# Redesigning a minibinder for a putative short chain dehydrogenase

The target is a putative short chain dehydrogenase from Pseudomonadota.

Target sequence: MGAFTGKTVLILGGSRGIGAAIVRRFVTDGANVRFTYAGSKDAAEHLAQETGATAVFTDSADRDAVIDVVRKSGALDILVVNAGIGVFGEALELNADDIDRLFKINIHAPYHASVEAARQMPEGGRILIIGSVNGDRMPVAGMAAYAASKSALQGMARGLARDFGPAWDHHQRRPARAN

Starting binder: MTIADIIMKVLELMKKSGSAKPFLLQPIIVEVDGKPRIRLKPIFLGDPDDPEEVEFYKNAKKLIEELEEEMDKEEQ

In silico complex, binder last:
């Protein structure tokens, strides 16, 4: 019996690792799955062919693209946010554009995807955010921006959990956000 | 048995909460028997004075820990 039969699922960052494994398991459990990728096109296409899931190119650093892929999922039952990167090195030597990209992927994308999903999720919709893998005991220099993004993700998720609580669920007919 | 199996079980547990509230899992790397292992740490996002939110968090944490123990036994 498929535990997710008939559910519509979107996975941000689904071409490798934990994300790809989740894509396979949702399909096996009967879900209609879409997943995003940015840097692993061959892996994404192979996974799509293997599973029948739909691969969608979406750079998580592109806010409008992230919002768009969520909107196009319709009555989205489950959002899994698994996209994240690490940028490491001495703070005085790191490329500022790489740091900005880290914040866009690790902070902004989870925020915007979650908000957009909540606007259109039917009753019982679920949002799971998976943080980037790291060791809690990486005390060496060169992790400041990554550590900041980890902390921001927790604070953001706490705020959204409060915002999307029981009062939010009373407005299940919330209109789609106008462009 | 994989990390994906654990995540699917967590999603089934979340169905009972009936809410679009985000749930946050933080993977961490720990040492078990001298070898690196991935653990999934649920992050409590609720009100610590709300017994339903505390109970949900405790149930999720217990479920994850039990499944992680099963994974460790399979790798022996």
């Amino acid at each position: 019996m498929g535990a997710f039969t008939g559910k519509t699922v979107l996975i941000l960052g689904g071409s490798r690792g934990i994300g790809a494994a989740i894509v396979r398991r949702f399909v096996t459990d009967g879900a209609n799955v879409r997943f995003t990728y940015a840097g692993s096109k061959d892996a994404a296409e192979h996974l799509a062919q293997e599973t029948g899931a739909t691969a969608v190119f979406t750079d998580s650093a592109d806010r409008d693209a992230v919002i768009d892929v969520v909107r196009k999922s319709g009555a989205l039952d489950i959002l899994v946010v698994n996209a994240g990167i690490g940028v490491f090195g001495e703070a005085l030597e790191l490329n500022a554009d790489d740091i900005d990209r880290l914040f866009k992927i690790n902070i902004h994308a989870p925020y915007h995807a979650s908000v957009e999903a909540a606007r259109q999720m039917p009753e019982g919709g679920r949002i799971l955010i998976i943080g980037s893998v790291n060791g809690d005991r990486m005390p060496v220099a060169g992790m400041a921006a990554y550590a900041a993004s980890k902390s921001a993700l927790q604070g953001m998720a706490r705020g959204l959990a409060r915002d999307f609580g029981p009062a939010w669920d009373h407005h299940q007919r919330r209109p789609a956000r106008a462009n | 048995m994989t990390i994906a199996d654990i995540i699917m079980k967590v999603l089934e547990l979340m169905k009972k909460s009936g809410s679009a509230k985000p749930f946050l899992l933080q993977p961490i790397i720990v040492e078990v028997d001298g070898k690196p292992r991935i653990r999934l740490k649920p992050i409590f996002l609720g009100d610590p004075d709300d017994p339903e939110e505390v109970e949900f968090y405790k149930n999720a944490k217990k479920l994850i820990e039990e499944l992680e123990e099963e994974m460790d036994k399979e790798e022996q």

All structures and binding effects here are predicted by computation, and none has been measured.

## The second strand and first helix

Does P36L improve binding, or is it a liability? P36, in the binder's second strand, has no steady contact with the target. The prediction is neutral. Leucine only grazes the target's R137, probably too little to matter, and the starting design remains the running best.

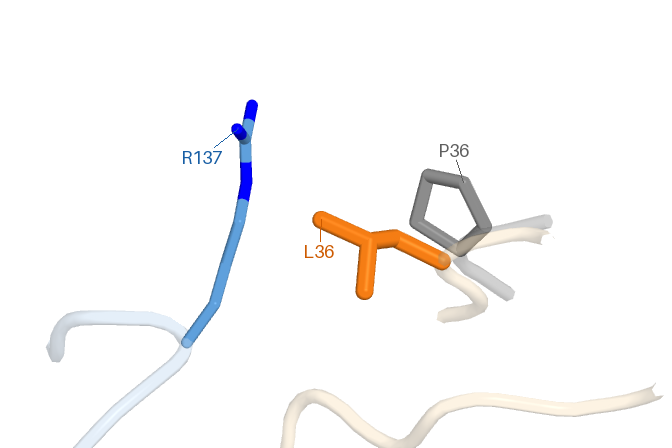
P36L near the target's R137, with the old side chain gray, the new one orange and target residues blue. These views use one predicted model apiece and draw its polar contacts as dashes; the discussion ignores those that don't recur across predictions.

Would K15M with K21R hurt the binder's grip? K15, in the first helix, rests against the target's R126, while K21, in the first strand, touches its A161, F164 and G165. No, the predicted grip improves, and both changes join the running best. M15 reaches the target's K7 and I78 as well as R126, and R21 hydrogen-bonds to the backbone of A161. Removing a positive charge beside K7 and R126 may help, but this round cannot divide the credit.

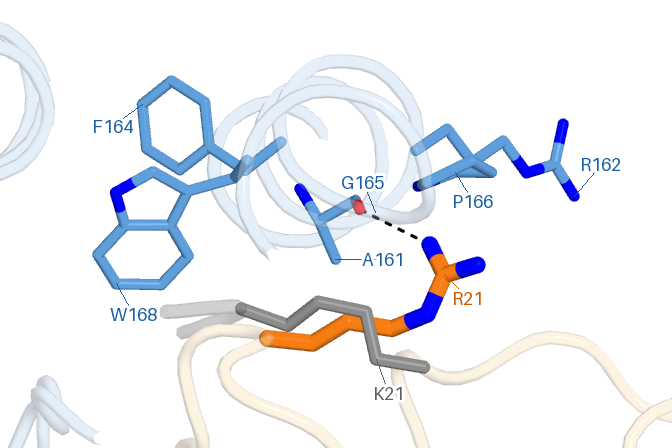
K21R beside the target's A161, F164 and G165.

Would you expect A4M to destabilise the complex? The binder's A4 sits in the first helix, against the target's A21. Yes, the predicted complex is far less stable, and the change is dropped. Methionine touches the target's I18, A21 and I22, but the binder's I3 loses its contact with I18. The likely reason is that the helices meet too closely here for a long side chain.

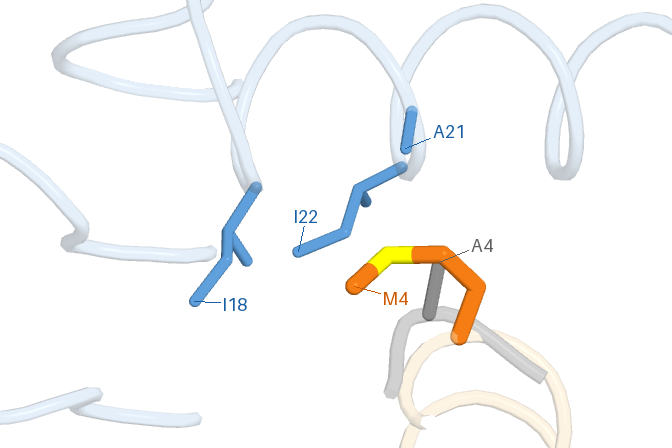
A4M against the target's I18, A21 and I22.

Do L11R and L45D together improve, impair or maintain binding? L11, on the binder's helix, nestles among the target's F4, F26 and L128, while L45, in a loop, lies against its A157, R158 and A161. They likely impair it severely, so neither is kept. R11 forms a salt bridge with the target's D29 but leaves L128, and D45 has no steady partner. Both changes put a charge where leucine made nonpolar contacts, a cost the salt bridge apparently cannot repay.

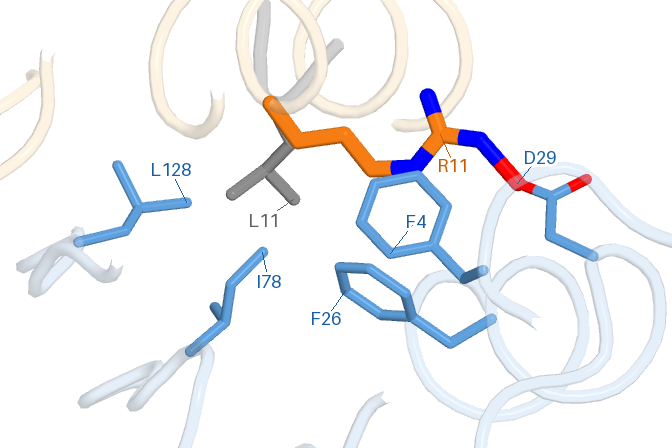
L11R among the target's F4, F26, D29 and L128.

## Where the helix turns into the strand

Up, down or flat: how does A20G affect binding? A20, in the loop after the binder's first helix, touches the target's W168. Predicted binding goes up, and G20 enters the running best. Glycine only brushes the target's G125, R126, I127, F164 and W168. Nearby, the backbone hydrogen bond to R126 passes from the binder's S17 to G18, and its T2 gains a hydrogen bond to the target's R25. Glycine allows backbone angles that alanine disfavors, which may let the loop settle more comfortably.

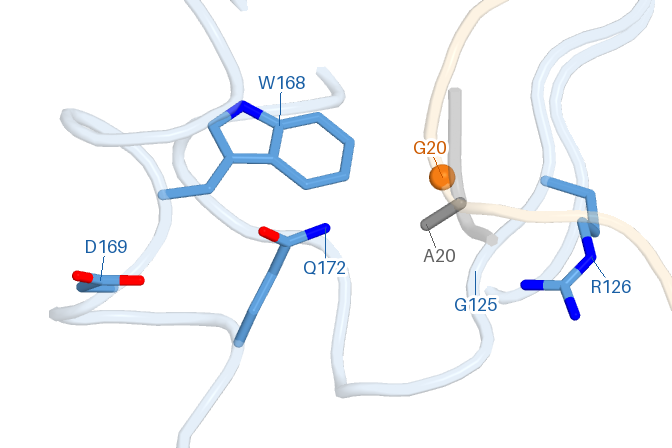
A20G near the target's G125, R126 and W168.

With M14L and M15E, would the binder hold on more firmly? Its M14 lies against the target's R126 and L128 and makes a backbone hydrogen bond to R126, while M15 touches K7, I78 and R126. No, the modelled hold is far weaker, and both methionines stay. L14 keeps the hydrogen bond but loses the packing. E15 meets the target's F4 and forms a salt bridge with K7, but abandons I78 and R126. Lost packing at the end of the helix may be the cause, though either change could be responsible.

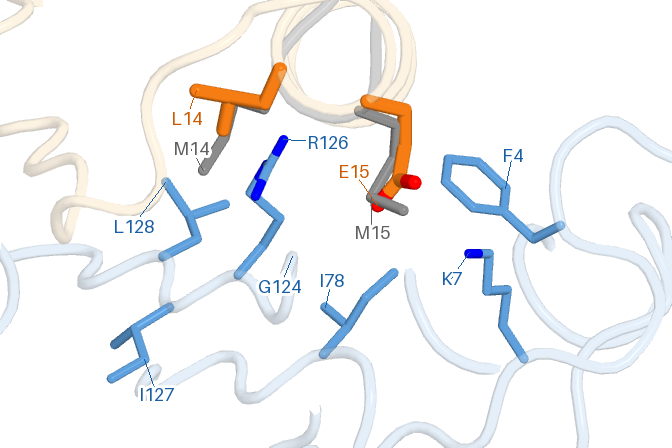
M14L and M15E near the target's F4, K7, I78, R126 and L128.

## Along the first strand

Does R21K with P27D improve binding, or is it a liability? The binder's R21 touches the target's A161 and hydrogen-bonds to its backbone, while P27 sits against I130, G131 and V133. The pair is a predicted liability and is dropped. K21 touches the target's A161 and G165 without the hydrogen bond, and D27 trades proline's packing for a hydrogen bond to S132. The binder also shifts position, and its Q26 loses a hydrogen bond to the S132 backbone. A charge may suit this largely nonpolar spot poorly, but its effect is not isolated.

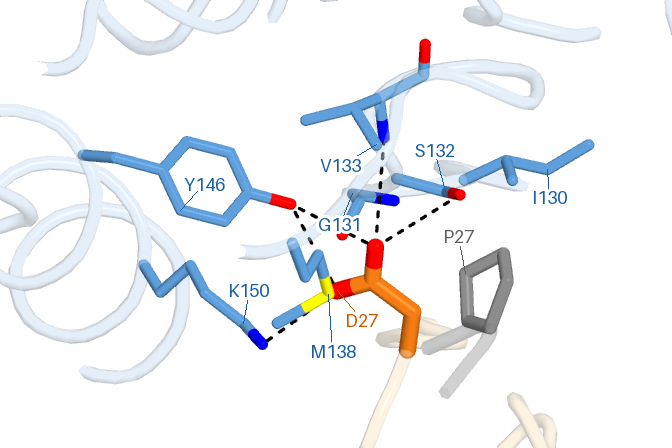
P27D beside the target's I130, G131, S132 and V133.

Would I29L hurt the binder's grip? I29, further along the strand, leans on the target's V133. No, binding is expected to hold steady, and the running best stands. L29 makes backbone-to-backbone hydrogen bonds with the target's N134 and D136, which may merely offset the lost contact with V133.

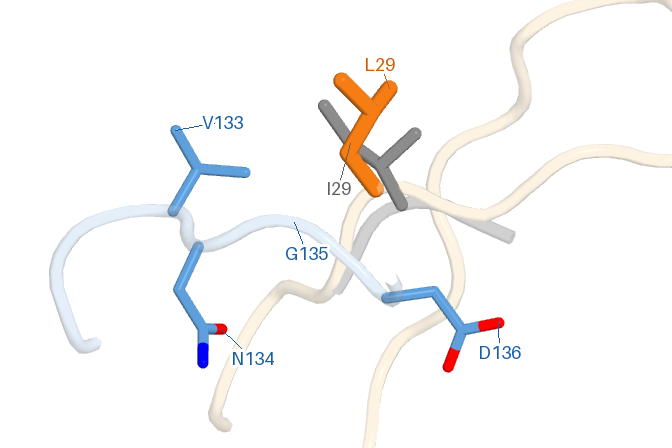
I29L alongside the target's V133, N134 and D136.

Would you expect E31R to destabilise the complex? The binder's E31, on the same strand, has no steady target contact. Yes, the complex is likely destabilised, so E31 stays. Arginine finds no steady partner either, and the contacts do not explain the loss. Repulsion from the target's nearby R137 is only a guess.

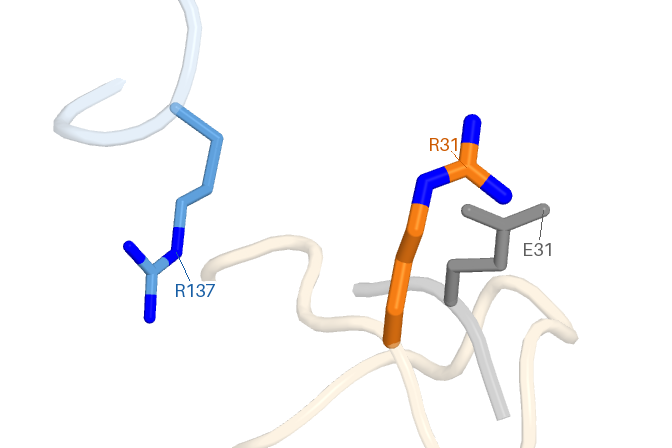
E31R near the target's R137.

## The helix face and the strand beside it

Do I7L and R21L together improve, impair or maintain binding? I7, on the binder's helix, meets the target's I22 and I130, and R21 touches and hydrogen-bonds to its A161. They likely impair it, and neither is kept. Both leucines keep the same neighbors, but L21 has no side-chain group to form the hydrogen bond. The binder's T2 and M8 also lose their contacts with the target's R25 and I22, respectively. The missing bond or a subtly reseated helix could account for the decline.

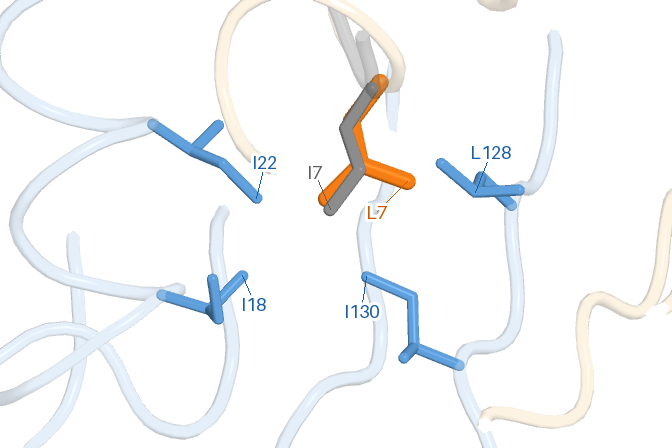
I7L among the target's I18, I22, L128 and I130.

Up, down or flat: how do I3V and E12D affect binding? On the binder's helix, I3 touches the target's I18, while E12 lies against its A3 and F4, close to the like-charged D29. The prediction is flat, leaving the running best unchanged. V3 still reaches I18, and D12 only skims A3 and F4. Perhaps the lighter contact is balanced by less repulsion from D29.

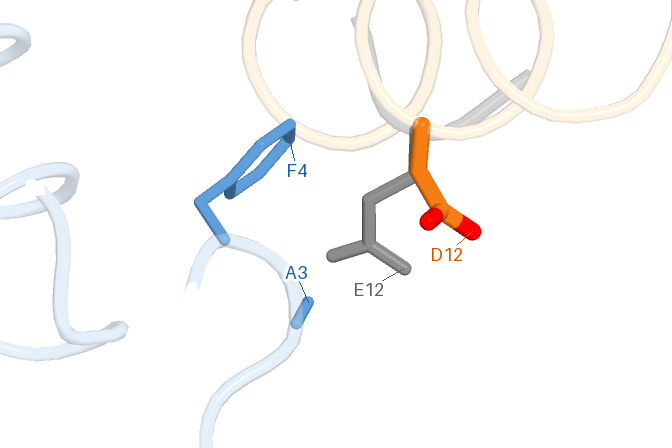
E12D beside the target's A3 and F4.

With P22F, would the binder hold on more firmly? In the running best, P22 sits near the start of the first strand, touching the target's I127 and F164. Yes, the predicted hold is firmer, and F22 is carried forward. Its ring keeps those neighbors and adds I129, A157, L160 and A161, apparently filling a hydrophobic pocket between a target strand and helix. The binder's R21 gives up its hydrogen bond to A161 and pairs backbone to backbone with the target's I127. Replacing proline, which lacks a backbone NH and fits poorly in many strands, may also help that pairing.

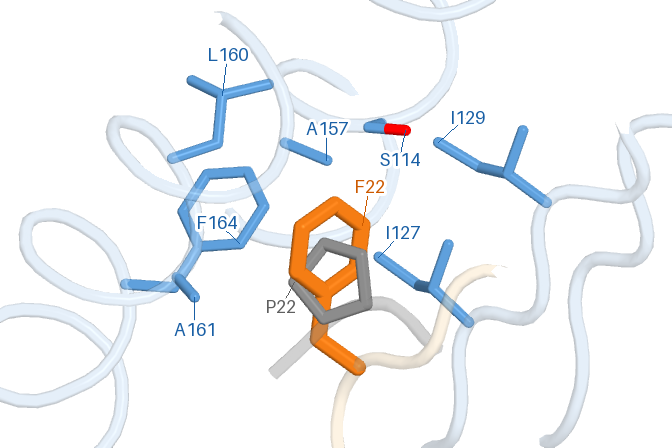
P22F among the target's I127, I129, A157, L160, A161 and F164.

## Around the target's L128 and V133

Does M14V with P27H improve binding, or is it a liability? The binder's M14 contacts the target's R126 and L128, and P27 rests against I130, G131 and V133. The pair is predicted to be a serious liability and is dropped. V14 stays with R126 but no longer reaches L128. H27 touches the target's I18 and S132 and makes hydrogen bonds with G131 and K150, yet leaves I130 and V133. The new bonds seem a poor exchange for nonpolar packing, although neither change is tested alone.

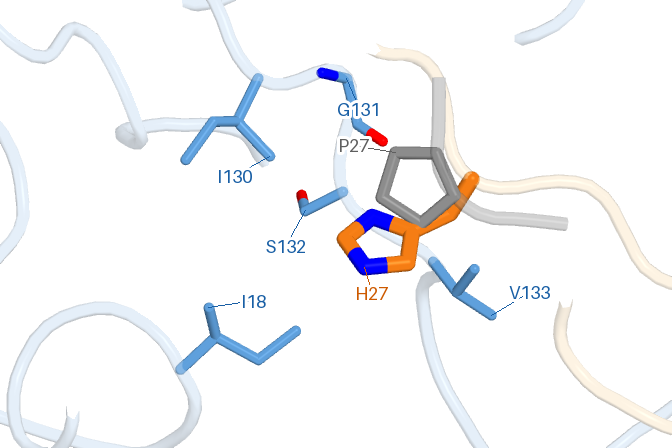
P27H near the target's I18, I130, G131, S132 and V133.

Would I3T with I29L hurt the binder's grip? Its I3 touches the target's I18, and I29 now only brushes V133. No, predicted binding holds steady, so the running best stays. T3 has just a glancing contact with I18, and L29 skims the target's V133, G135, D136 and R137. Together with the earlier rounds at these positions, this suggests that both are forgiving.

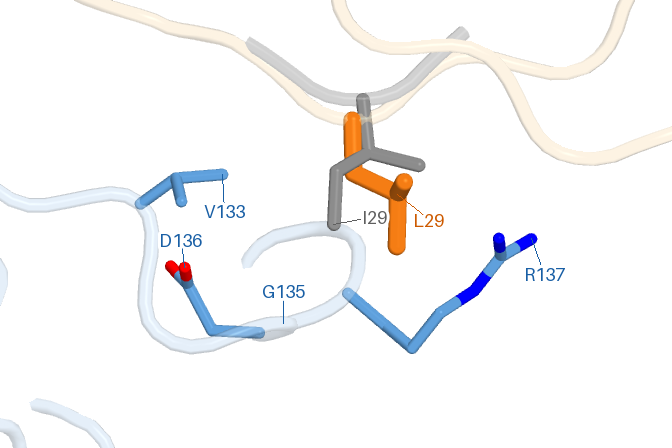
I29L near the target's V133, G135, D136 and R137.

Would you expect I38F to destabilise the complex? I38, in the binder's second strand, rests on the target's V133. No, stability likely stays about the same, and I38 is retained. Phenylalanine touches the same valine and nothing new, so its extra bulk probably goes unused.

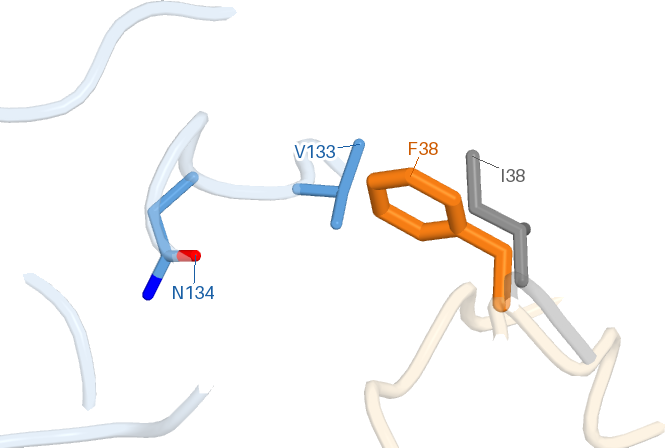
I38F beside the target's V133 and N134.

## What this target wants

The overall best design carries K15M, A20G, K21R and P22F. It is predicted to bind far better than the start, with a confidently modelled interface.

Final binder: MTIADIIMKVLELMMKSGSGRFFLLQPIIVEVDGKPRIRLKPIFLGDPDDPEEVEFYKNAKKLIEELEEEMDKEEQ

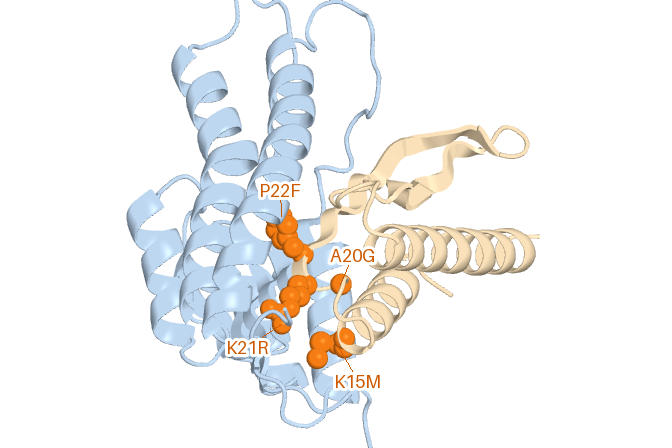
The final complex, with the target pale blue, the binder pale orange and side chains that differ from the start as orange spheres.

The predictions favor a binder strand that pairs with the target's backbone at I127, I129 and G131, using binder residues 21, 23 and 25. They favor a large hydrophobic ring at binder position 22, in the pocket by the target's L160 and F164, and glycine in the loop at 20. Changes at those two positions each help on their own, whereas M15 and R21 are supported only as a pair.

On the binder's helix, the predictions favor a small residue at 4, facing the target's A21, and nonpolar side chains at 7, 8 and 11, against its I22, F4, F26 and L128. The best design also keeps long, flexible methionines at 14 and 15 by the target's R126, proline at 27 by V133, and leucine at 45 by A157. Binder positions 3, 12, 29, 36 and 38 tolerate the changes tried.

The predictions argue against bulk at binder position 4 and arginine at 31. With less certainty, because these changes come in pairs, they also discourage branched replacements for M14 and charged or polar residues at 11, 15, 27 and 45. In these rounds, a new salt bridge or hydrogen bond does not appear to make up for losing well-fitted nonpolar contacts.